# A helical minibinder for a Candidatus Kryptonia ribonuclease

The starting design is a 63-residue minibinder that lays two helices against a ribonuclease from Candidatus Kryptonia. Every structure and binding effect described here is computed, not measured.

Target sequence: MENYIGVDESGKGDFFGPLVIAGVVSNENLNKELEKFGVKDSKKLSDKRVFELSEKIKEVCIVNVVVIKPKRYNELTEKLNLNKLLAWGHARVIENLLKEIEKVGFKCSSAISDQFGDENYLLNSLMQMGKKINLIQTPKADETDIAVASASILARAEFLKQLKILSEKYGMNFPKGAGQNVINFANEFVKKFGKDELKNVAKLHFKTTKQILSQSF

Starting binder: MTLAEVEEILKKIVKYYIMLVEEAKKSARENGDEEDTEEAMKEAFRLFKKNLRLLISEIESDQ

A model of the two together, with the target as the first chain:
């Protein structure tokens, strides 16, 4: 009946790679198509399946993806806490989607996202962009809403793609996450390319950064 | 969704597609990069199909 936007992010908990926010314009009938693809089965998806689903979603729905690469991420997080940056990214995706569908006269009544930090951060970002939309912020929205689940897959696919691009650029296979294997990899990266290059591949405000730098000579 | 609303959106979808194709062709004449032009036109057609799909999905929701 009514069009709405589902929005989610990927890479927030990954030391290496970008922060990615993605959004999907959907409705009741498009949700039936998305559900048939298996987007609600997104738990424990292989990387291959994530890429496959992402392509199917992009063929069916109007989507938007905002990629905040590590260098820019580090500049922004010097000035903003993570929840404000997430709010900005979600608001930017929503704004882009609204502008896109307005070009041909579609209306969109609401947006659904996960809840992160103060709910007013996202509301205020949208108001600053001049957008007024019914905003629904729900914990674990990617588990309950098909459009948010689809956005989660899109964001994860783009995160993985960007990580592959970094891996090709440096000739090293960048790991996901922020655990001990990531610390070990980061130490090898720093030995090969130097500490200053880390800002171009990793999110420096992580505790992981302190562990790496404290281990340096 | 009324019949008048459907007709208005459909006209805008077609007009927007034509505009994107003409912008890609204009860029080719000015810059001479035919491969980028062909890719831009393919993306315009993909967007045209998605806009049509969204319109159909709205019509079906009202039934």
């Amino acid at each position: 009946m009514e069009n709405y936007i589902g929005v989610d992010e990927s890479g927030k908990g990954d030391f290496f790679g970008p922060l990615v926010i993605a959004g999907v314009v959907s409705n009741e009938n498009l949700n039936k198509e998305l559900e048939k693809f298996g987007v609600k089965d997104s738990k424990k998806l292989s990387d291959k399946r994530v890429f496959e689903l992402s392509e199917k979603i992009k063929e069916v729905c109007i989507v938007n993806v905002v990629v905040i690469k590590p260098k820019r991420y580090n500049e922004l997080t010097e000035k903003l806490n993570l929840n404000k940056l997430l709010a900005w990214g979600h608001a930017r995706v929503i704004e882009n989607l609204l502008k896109e569908i307005e070009k041909v006269g579609f209306k969109c009544s609401s947006a659904i996202s996960d809840q992160f930090g103060d709910e007013n951060y996202l509301l205020n970002s949208l108001m600053q962009m001049g957008k007024k939309i019914n905003l629904i912020q729900t914990p674990k929205a990617d588990e309950t809403d098909i459009a948010v689940a689809s956005a989660s897959i899109l964001a994860r696919a783009e995160f993985l793609k960007q990580l592959k691009i970094l891996s090709e650029k440096y000739g090293m296979n960048f790991p996901k996450g922020a655990g001990q294997n990531v610390i070990n990899f980061a130490n090898e990266f720093v030995k090969k390319f130097g500490k200053d290059e880390l800002k171009n591949v990793a999110k420096l405000h992580f505790k992981t950064t302190k562990q790496i730098l404290s281990q340096s000579f | 969704m009324t019949l008048a609303e459907v007709e208005e959106i459909l006209k805008k979808i077609v007009k927007y597609y034509i505009m994107l194709v003409e912008e890609a062709k204009k860029s080719a004449r000015e810059n001479g990069d035919e491969e980028d032009t062909e890719e831009a036109m393919k993306e315009a057609f993909r967007l045209f199909k998605k806009n049509l799909r969204l319109l159909i999905s709205e019509i079906e929701s009202d039934q």

On the binder's first helix, Ile9, Lys12, Ile13 and Tyr16 cover the target's stretch from Lys103 to Phe106. On its second, Asn51, Leu54, Leu55 and Glu58 gather around that same Phe106. Polar links border this patch: binder Lys50 hydrogen-bonds to the backbone of target Lys58, binder Arg53 pairs with target Glu33, and binder Ser57 bonds to target Asn27 and Asn29.

All edits are to the binder. Each variant is built on and compared with the running best, initially the starting design.

## The two helices around target Phe106

How would binding shift if the binder took on Tyr16Phe/Leu47Ile/Leu55Ile? It is predicted to weaken. Phe16 still rests on target Lys103 and Val104 but lacks the hydroxyl that bonded to Lys103, which may contribute. Ile55 keeps target Phe106, while position 47 loses its faint touch on target Glu100.

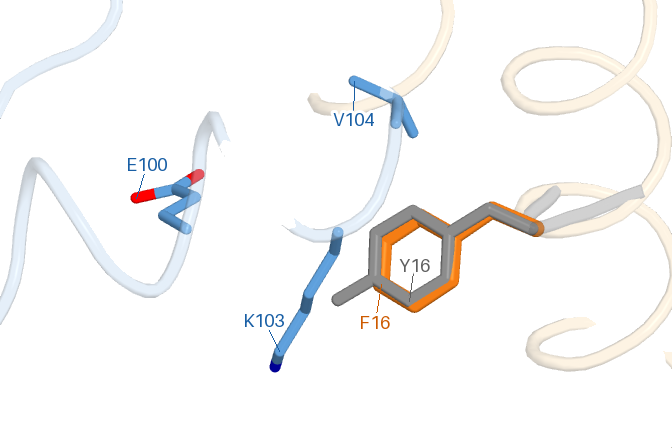
Tyr16Phe beside target Glu100, Lys103 and Val104, with the old side chain gray, the new one orange and target residues blue. Only one of the repeated predictions is pictured each time, with dashes for its possible hydrogen bonds; a bond that most other predictions lack is treated as absent in the text.

Is the binder improved by Ile13Leu/Asn51Gln/Leu54Trp? It appears not; predicted binding worsens sharply. All three original residues touch target Phe106, and the variant cannot be placed reliably on the target. Bulky tryptophan may crowd the patch, but there are no dependable contacts to confirm this.

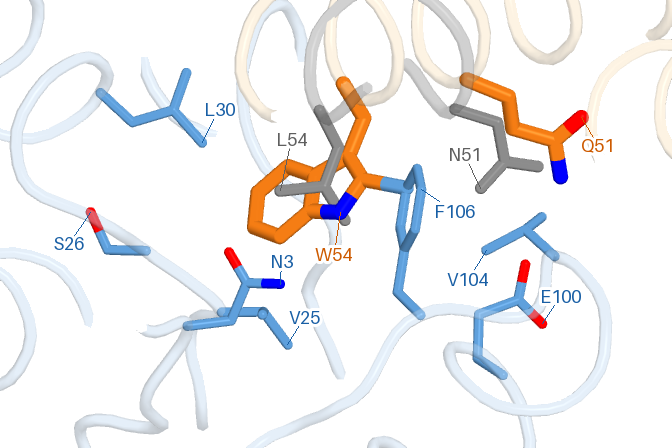
Leu54Trp and Asn51Gln near target Val25, Leu30, Val104 and Phe106.

Is the Leu55Tyr/Glu60Asp/Ser61Thr variant a stronger binder? No, it is modelled as far weaker. Tyr55 stays on target Phe106, and Asp60, like the glutamate before it, only grazes target Asn29. Thr61 gives up serine's contact with target Met1 and its bond to Asn29, though the drop cannot be assigned to one edit.

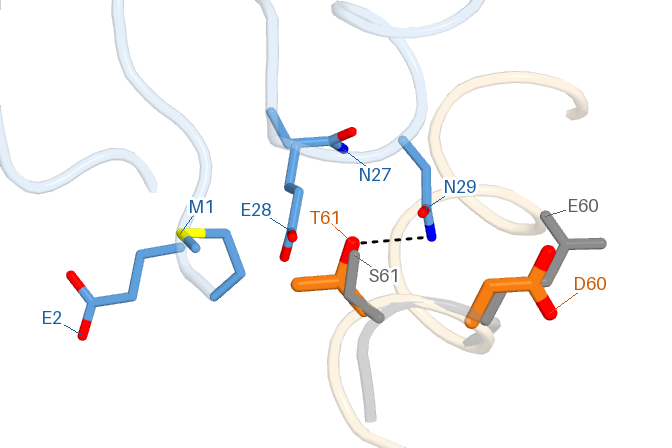
Ser61Thr and Glu60Asp near target Met1, Asn27 and Asn29.

Does Leu47Ile/Arg53Val/Leu54Ile count as a gain, a loss or neutral for binding? A large predicted loss. Short, uncharged Val53 forfeits the salt bridge to target Glu33 and scarcely reaches target Leu30 and Val60, a plausible cost. Ile54 keeps target Phe106 and adds Ile62, but binder Ile13 slips off Phe106. Position 47 remains marginal.

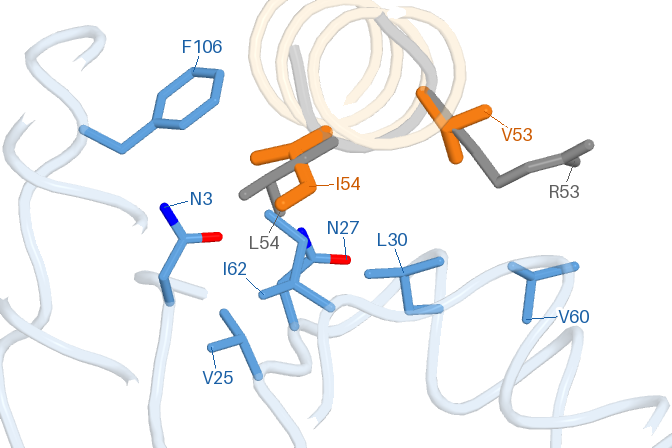
Leu54Ile and Arg53Val near target Leu30, Val60, Ile62 and Phe106.

Does Lys12Tyr/Lys50Gly/Asn51Phe hurt binding? No, the prediction is essentially unchanged, and the starting design remains the running best. Gly50 loses the bond to the target backbone, while Phe51 reaches beyond target Phe106 to Ile62, Glu100, Ile101 and Val104. The added packing may offset the lost bond. Tyr12 keeps target Val104.

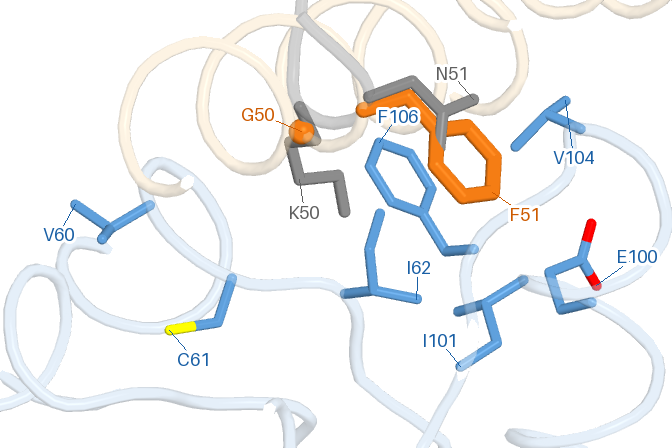
Asn51Phe and Lys50Gly near target Ile62, Glu100, Val104 and Phe106.

## The charged rim and the hydrophobic centre

What would Tyr16Arg/Arg53Lys/Glu58Met do to binding? It is expected to strengthen it, and this variant becomes the running best. Arg16 trades tyrosine's hydrogen bond to target Lys103 for a salt bridge with target Glu100, despite lying near Lys103's positive charge. Lys53 preserves the bridge to target Glu33. Met58 loses a hydrogen bond to target Asn3 but still lies against Asn3 and Phe106. The new charge pair and a greasier neighbour for Phe106 could both help.

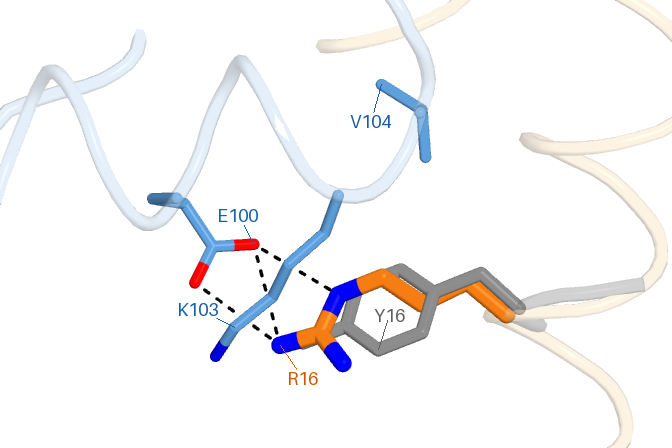
Tyr16Arg beside target Glu100, Lys103 and Val104.

Does Arg16Glu/Lys53Ile/Leu54Phe improve this binder? Apparently not; computed binding falls steeply. The salt bridges to target Glu100 and Glu33 both vanish, since neither glutamate nor isoleucine supplies a positive charge. Phe54 spreads onto target Asn3, Val25, Leu30 and Ile62, yet binder Ile13 loses target Phe106. Broader contact need not mean a better fit.

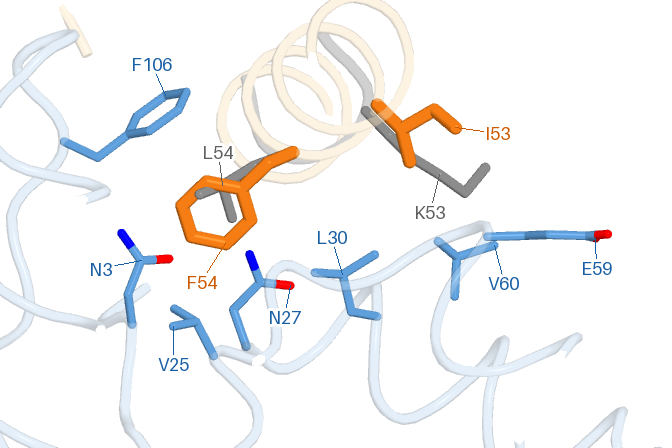
Leu54Phe and Lys53Ile near target Val25, Leu30, Val60 and Phe106.

Does the Ile13Met/Lys50Asp/Met58Phe variant bind more strongly? No, it is predicted to be weaker. Asp50 drops the backbone bond to target Lys58 and brings a negative charge near target Glu100, which now pairs with binder Arg46 instead of Arg16. Repulsion may be involved. Met13 also loses target Phe106, while Phe58 adds target Met1.

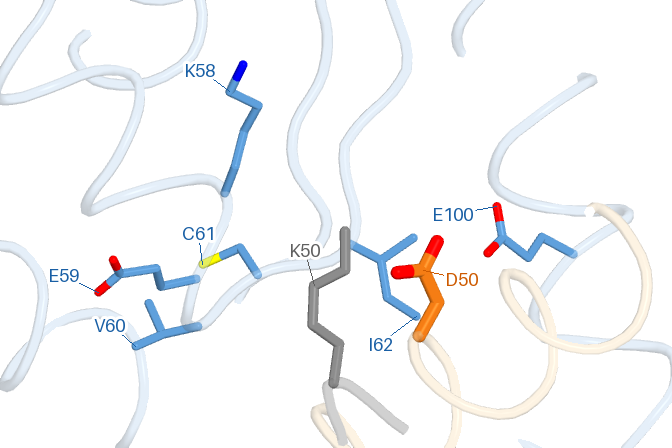
Lys50Asp near target Lys58, Cys61, Ile62 and Glu100.

Is Lys12Leu/Asn51Ser/Met58Glu a gain, a loss or neutral? A large computed loss. Leu12 keeps target Val104, but little Ser51 only brushes target Phe106. Glu58 recovers its hydrogen bond to target Asn3 without rescuing the variant, suggesting that close, nonpolar cover around Phe106 matters more than that bond.

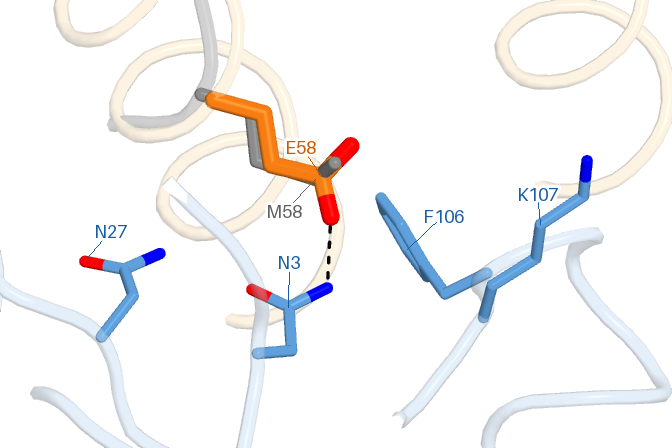
Met58Glu near target Asn3, Asn27 and Phe106.

Does Ile13Arg/Leu47His/Leu54Val harm binding? Yes, predicted binding suffers badly. The original residues meet target Val104, Phe106 and Glu100; with the replacements, no trustworthy arrangement emerges. A charge entering the hydrophobic patch and a shorter side chain at 54 are possible causes, though contacts cannot settle the matter.

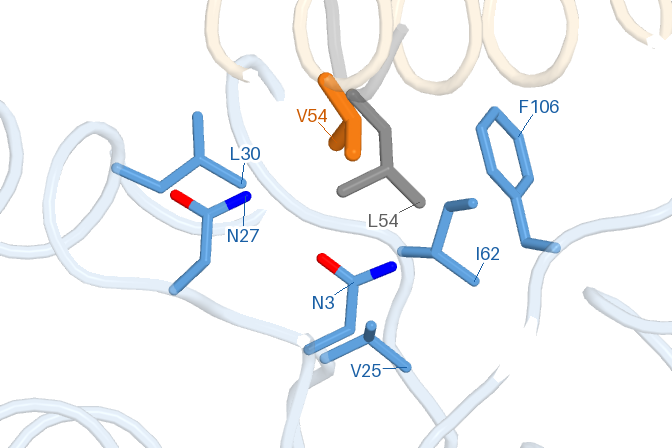
Leu54Val, overlaid on the earlier design's pose, near target Val25, Leu30, Ile62 and Phe106.

## The target's asparagines and exposed backbone

How would binding respond to Ile9Leu/Ser57Gln/Ser61Thr? It is expected to weaken. Leu9 and Thr61 keep their predecessors' contacts. Gln57 still bonds to target Asn27 but loses the backbone hydrogen bond to target Asn29 and the contact with Leu30. A small residue may let this end of the helix sit closer.

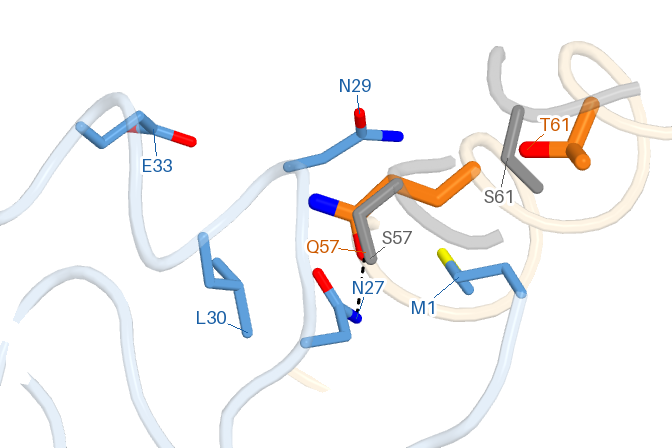
Ser57Gln and Ser61Thr near target Met1, Asn27, Asn29 and Leu30.

Is the binder better with Ile13Val/Arg16Val/Lys50Tyr? It seems not; modelled binding is much worse. Both valines reach only target Val104, so position 13 loses target Phe106 and position 16 loses target Lys103 and the Glu100 bridge. They are probably too short, and Val16 also lacks charge. Tyr50 retains the backbone bond to target Lys58.

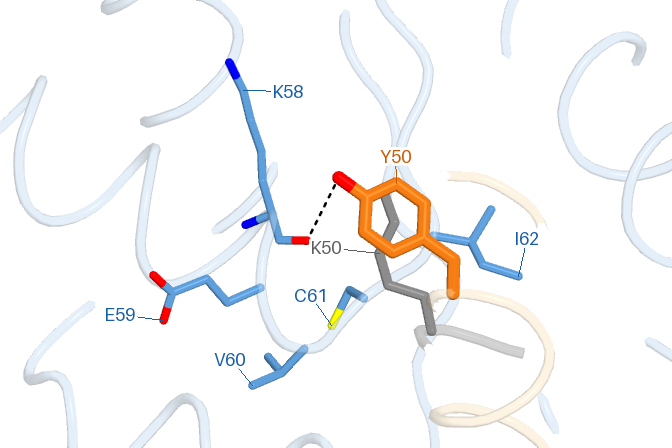
Lys50Tyr along target residues Lys58 to Ile62.

Is Asn51Ser/Lys53Arg/Ser61Ala a stronger binder? No, it is computed to be weaker. Arg53 makes the same contacts as lysine, including the bridge to target Glu33, and Ala61 still touches target Met1. The clearest loss is Ser51's retreat from target Phe106, again suggesting that serine is too small here.

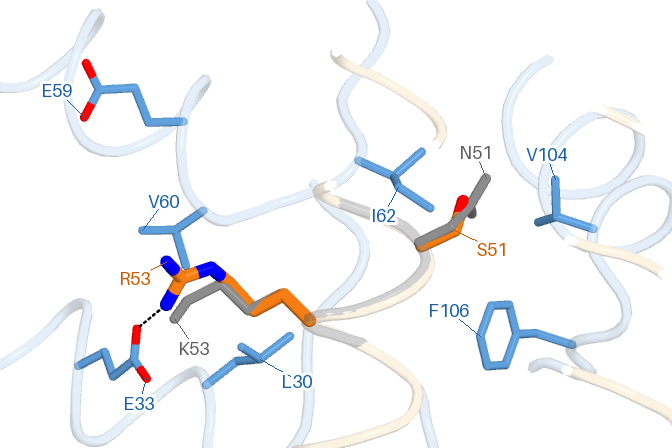
Lys53Arg and Asn51Ser near target Leu30, Glu33, Val60 and Phe106.

Should Arg16Lys/Leu54His/Ser57Ala be called a gain, a loss or neutral? A heavy predicted loss. Lys16, though positive, does not keep the bridge to target Glu100, and Ala57 has no hydroxyl for target Asn27. His54 bonds to target Asn3 but sets a polar ring among target Val25, Leu30 and Phe106, probably a poor match.

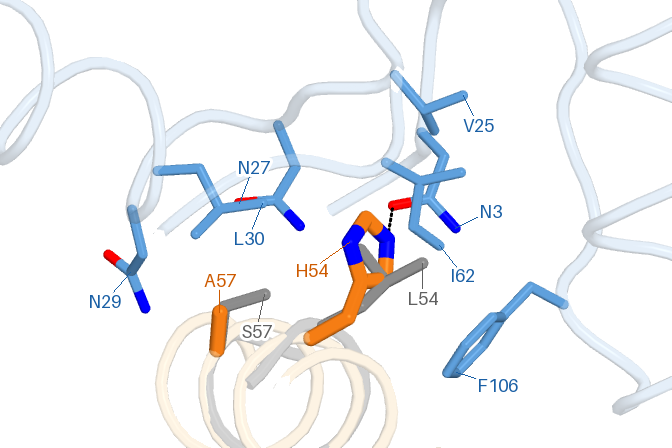
Leu54His and Ser57Ala near target Asn3, Asn27, Leu30 and Phe106.

## The surface between target Lys58 and Val104

Does Leu47Phe/Leu54Phe/Glu60Leu hurt binding? Yes, severely in the prediction. Phe47 moves from target Glu100 to Val104, and binder Arg16 loses its hold on both. Phe54 again spreads out while binder Ile13 leaves target Phe106, so the rings may be displacing useful neighbours. Position 60 still only skims target Asn29.

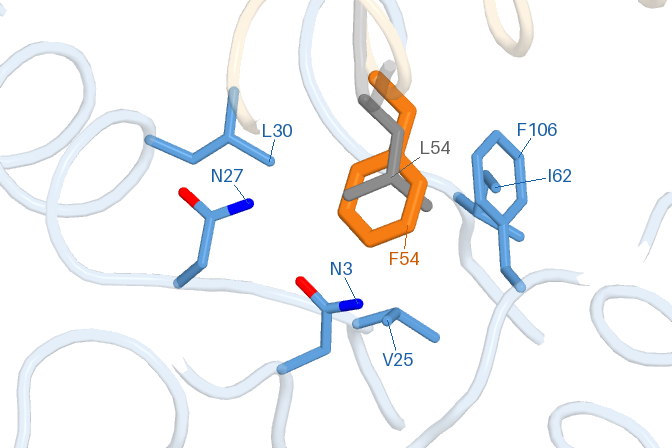
Leu54Phe near target Val25, Leu30, Ile62 and Phe106.

How would binding change with Lys12Leu/Ile13Asn/Arg16Tyr? It is predicted to weaken. Tyr16 replaces the salt bridge with hydrogen bonds to target Glu100 and Lys103, and Leu12 stays on target Val104. Polar Asn13 loses target Phe106 and hardly meets Val104, probably leaving that greasy surface poorly covered.

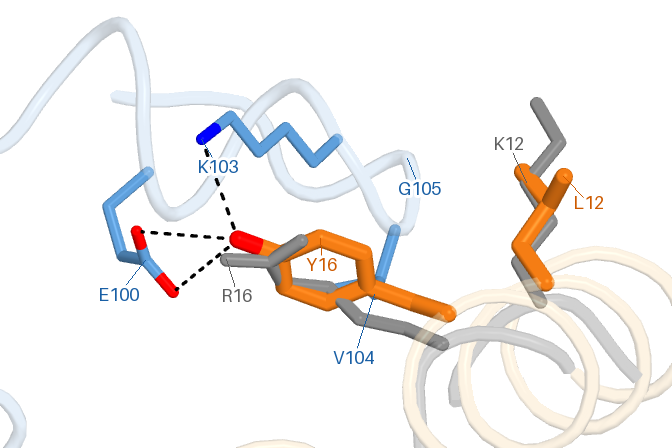
Arg16Tyr and Lys12Leu beside target Glu100, Lys103 and Val104.

Is the binder improved by Ala28Gly/Lys50Gln/Ser61Ala? It appears so; predicted binding strengthens, making this the running best. Gln50 keeps the bond to the backbone of target Lys58 and adds one to that of Cys61. An amide can both donate and accept hydrogen bonds, which may suit exposed backbone. Binder Arg46 also gains a bridge to target Glu55. Gly28 and Ala61 have no lasting target contact, but their contribution cannot be excluded.

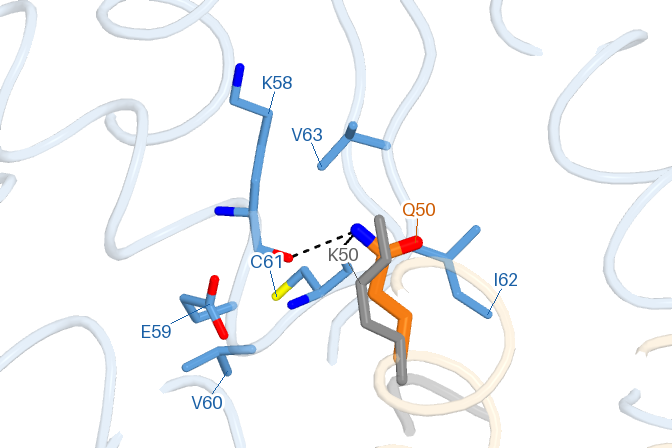
Lys50Gln along target residues Lys58 to Val63.

Is the Ile9Phe/Ala40Arg/Leu47Phe variant a stronger binder? No, it is modelled as weaker. Phe9 keeps target Gly105 and Phe106 and adds Val104, while position 40 stays off the interface. Phe47 loses leucine's packing against target Ile62 and Glu100, a possible reason for the decline.

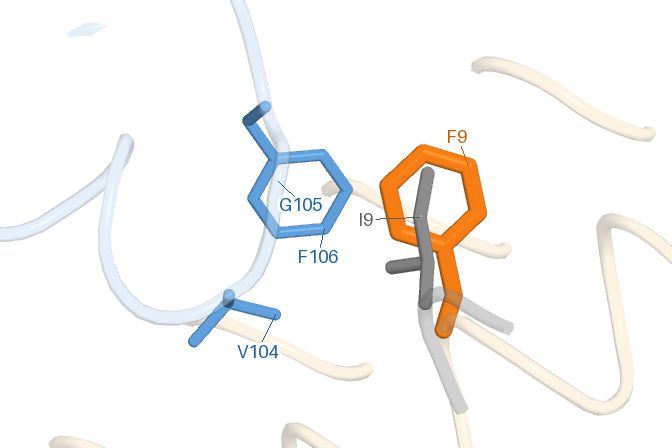
Ile9Phe beside target Val104, Gly105 and Phe106.

## The whole interface

The best design overall carries Tyr16Arg/Ala28Gly/Lys50Gln/Arg53Lys/Glu58Met/Ser61Ala. It is predicted to bind far better than the start, with a confidently modelled interface.

Final binder: MTLAEVEEILKKIVKRYIMLVEEAKKSGRENGDEEDTEEAMKEAFRLFKQNLKLLISMIEADQ

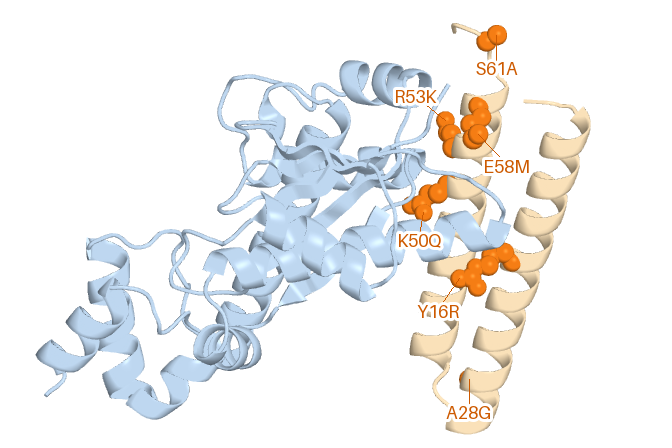
The final complex, with the target pale blue, the binder pale orange and side chains that differ from the start as orange spheres.

Because edits always come in groups, preferences at single positions are inferences. The predictions favor snug, nonaromatic cover over target Val104 to Phe106, supplied by binder Ile9, Ile13, Leu54, Leu55 and Met58, with Asn51 alongside. Leu54 and Ile13 look especially sensitive: every variant replacing the former fares far worse, and every one replacing the latter loses ground.

Around that centre, they favor arginine at binder position 16 for target Glu100, a positive side chain at 53 for target Glu33, glutamine at 50 for the target backbone, and a small hydroxyl-bearing serine at 57 for target Asn27 and Asn29. Leucine at 47 fits against target Ile62 and Glu100.

The predictions argue against rings or beta-branched residues at binder positions 47 and 54, polar or shortened side chains at 13, serine at 51, an acid at 50, and removing the positive charge at 16 or 53.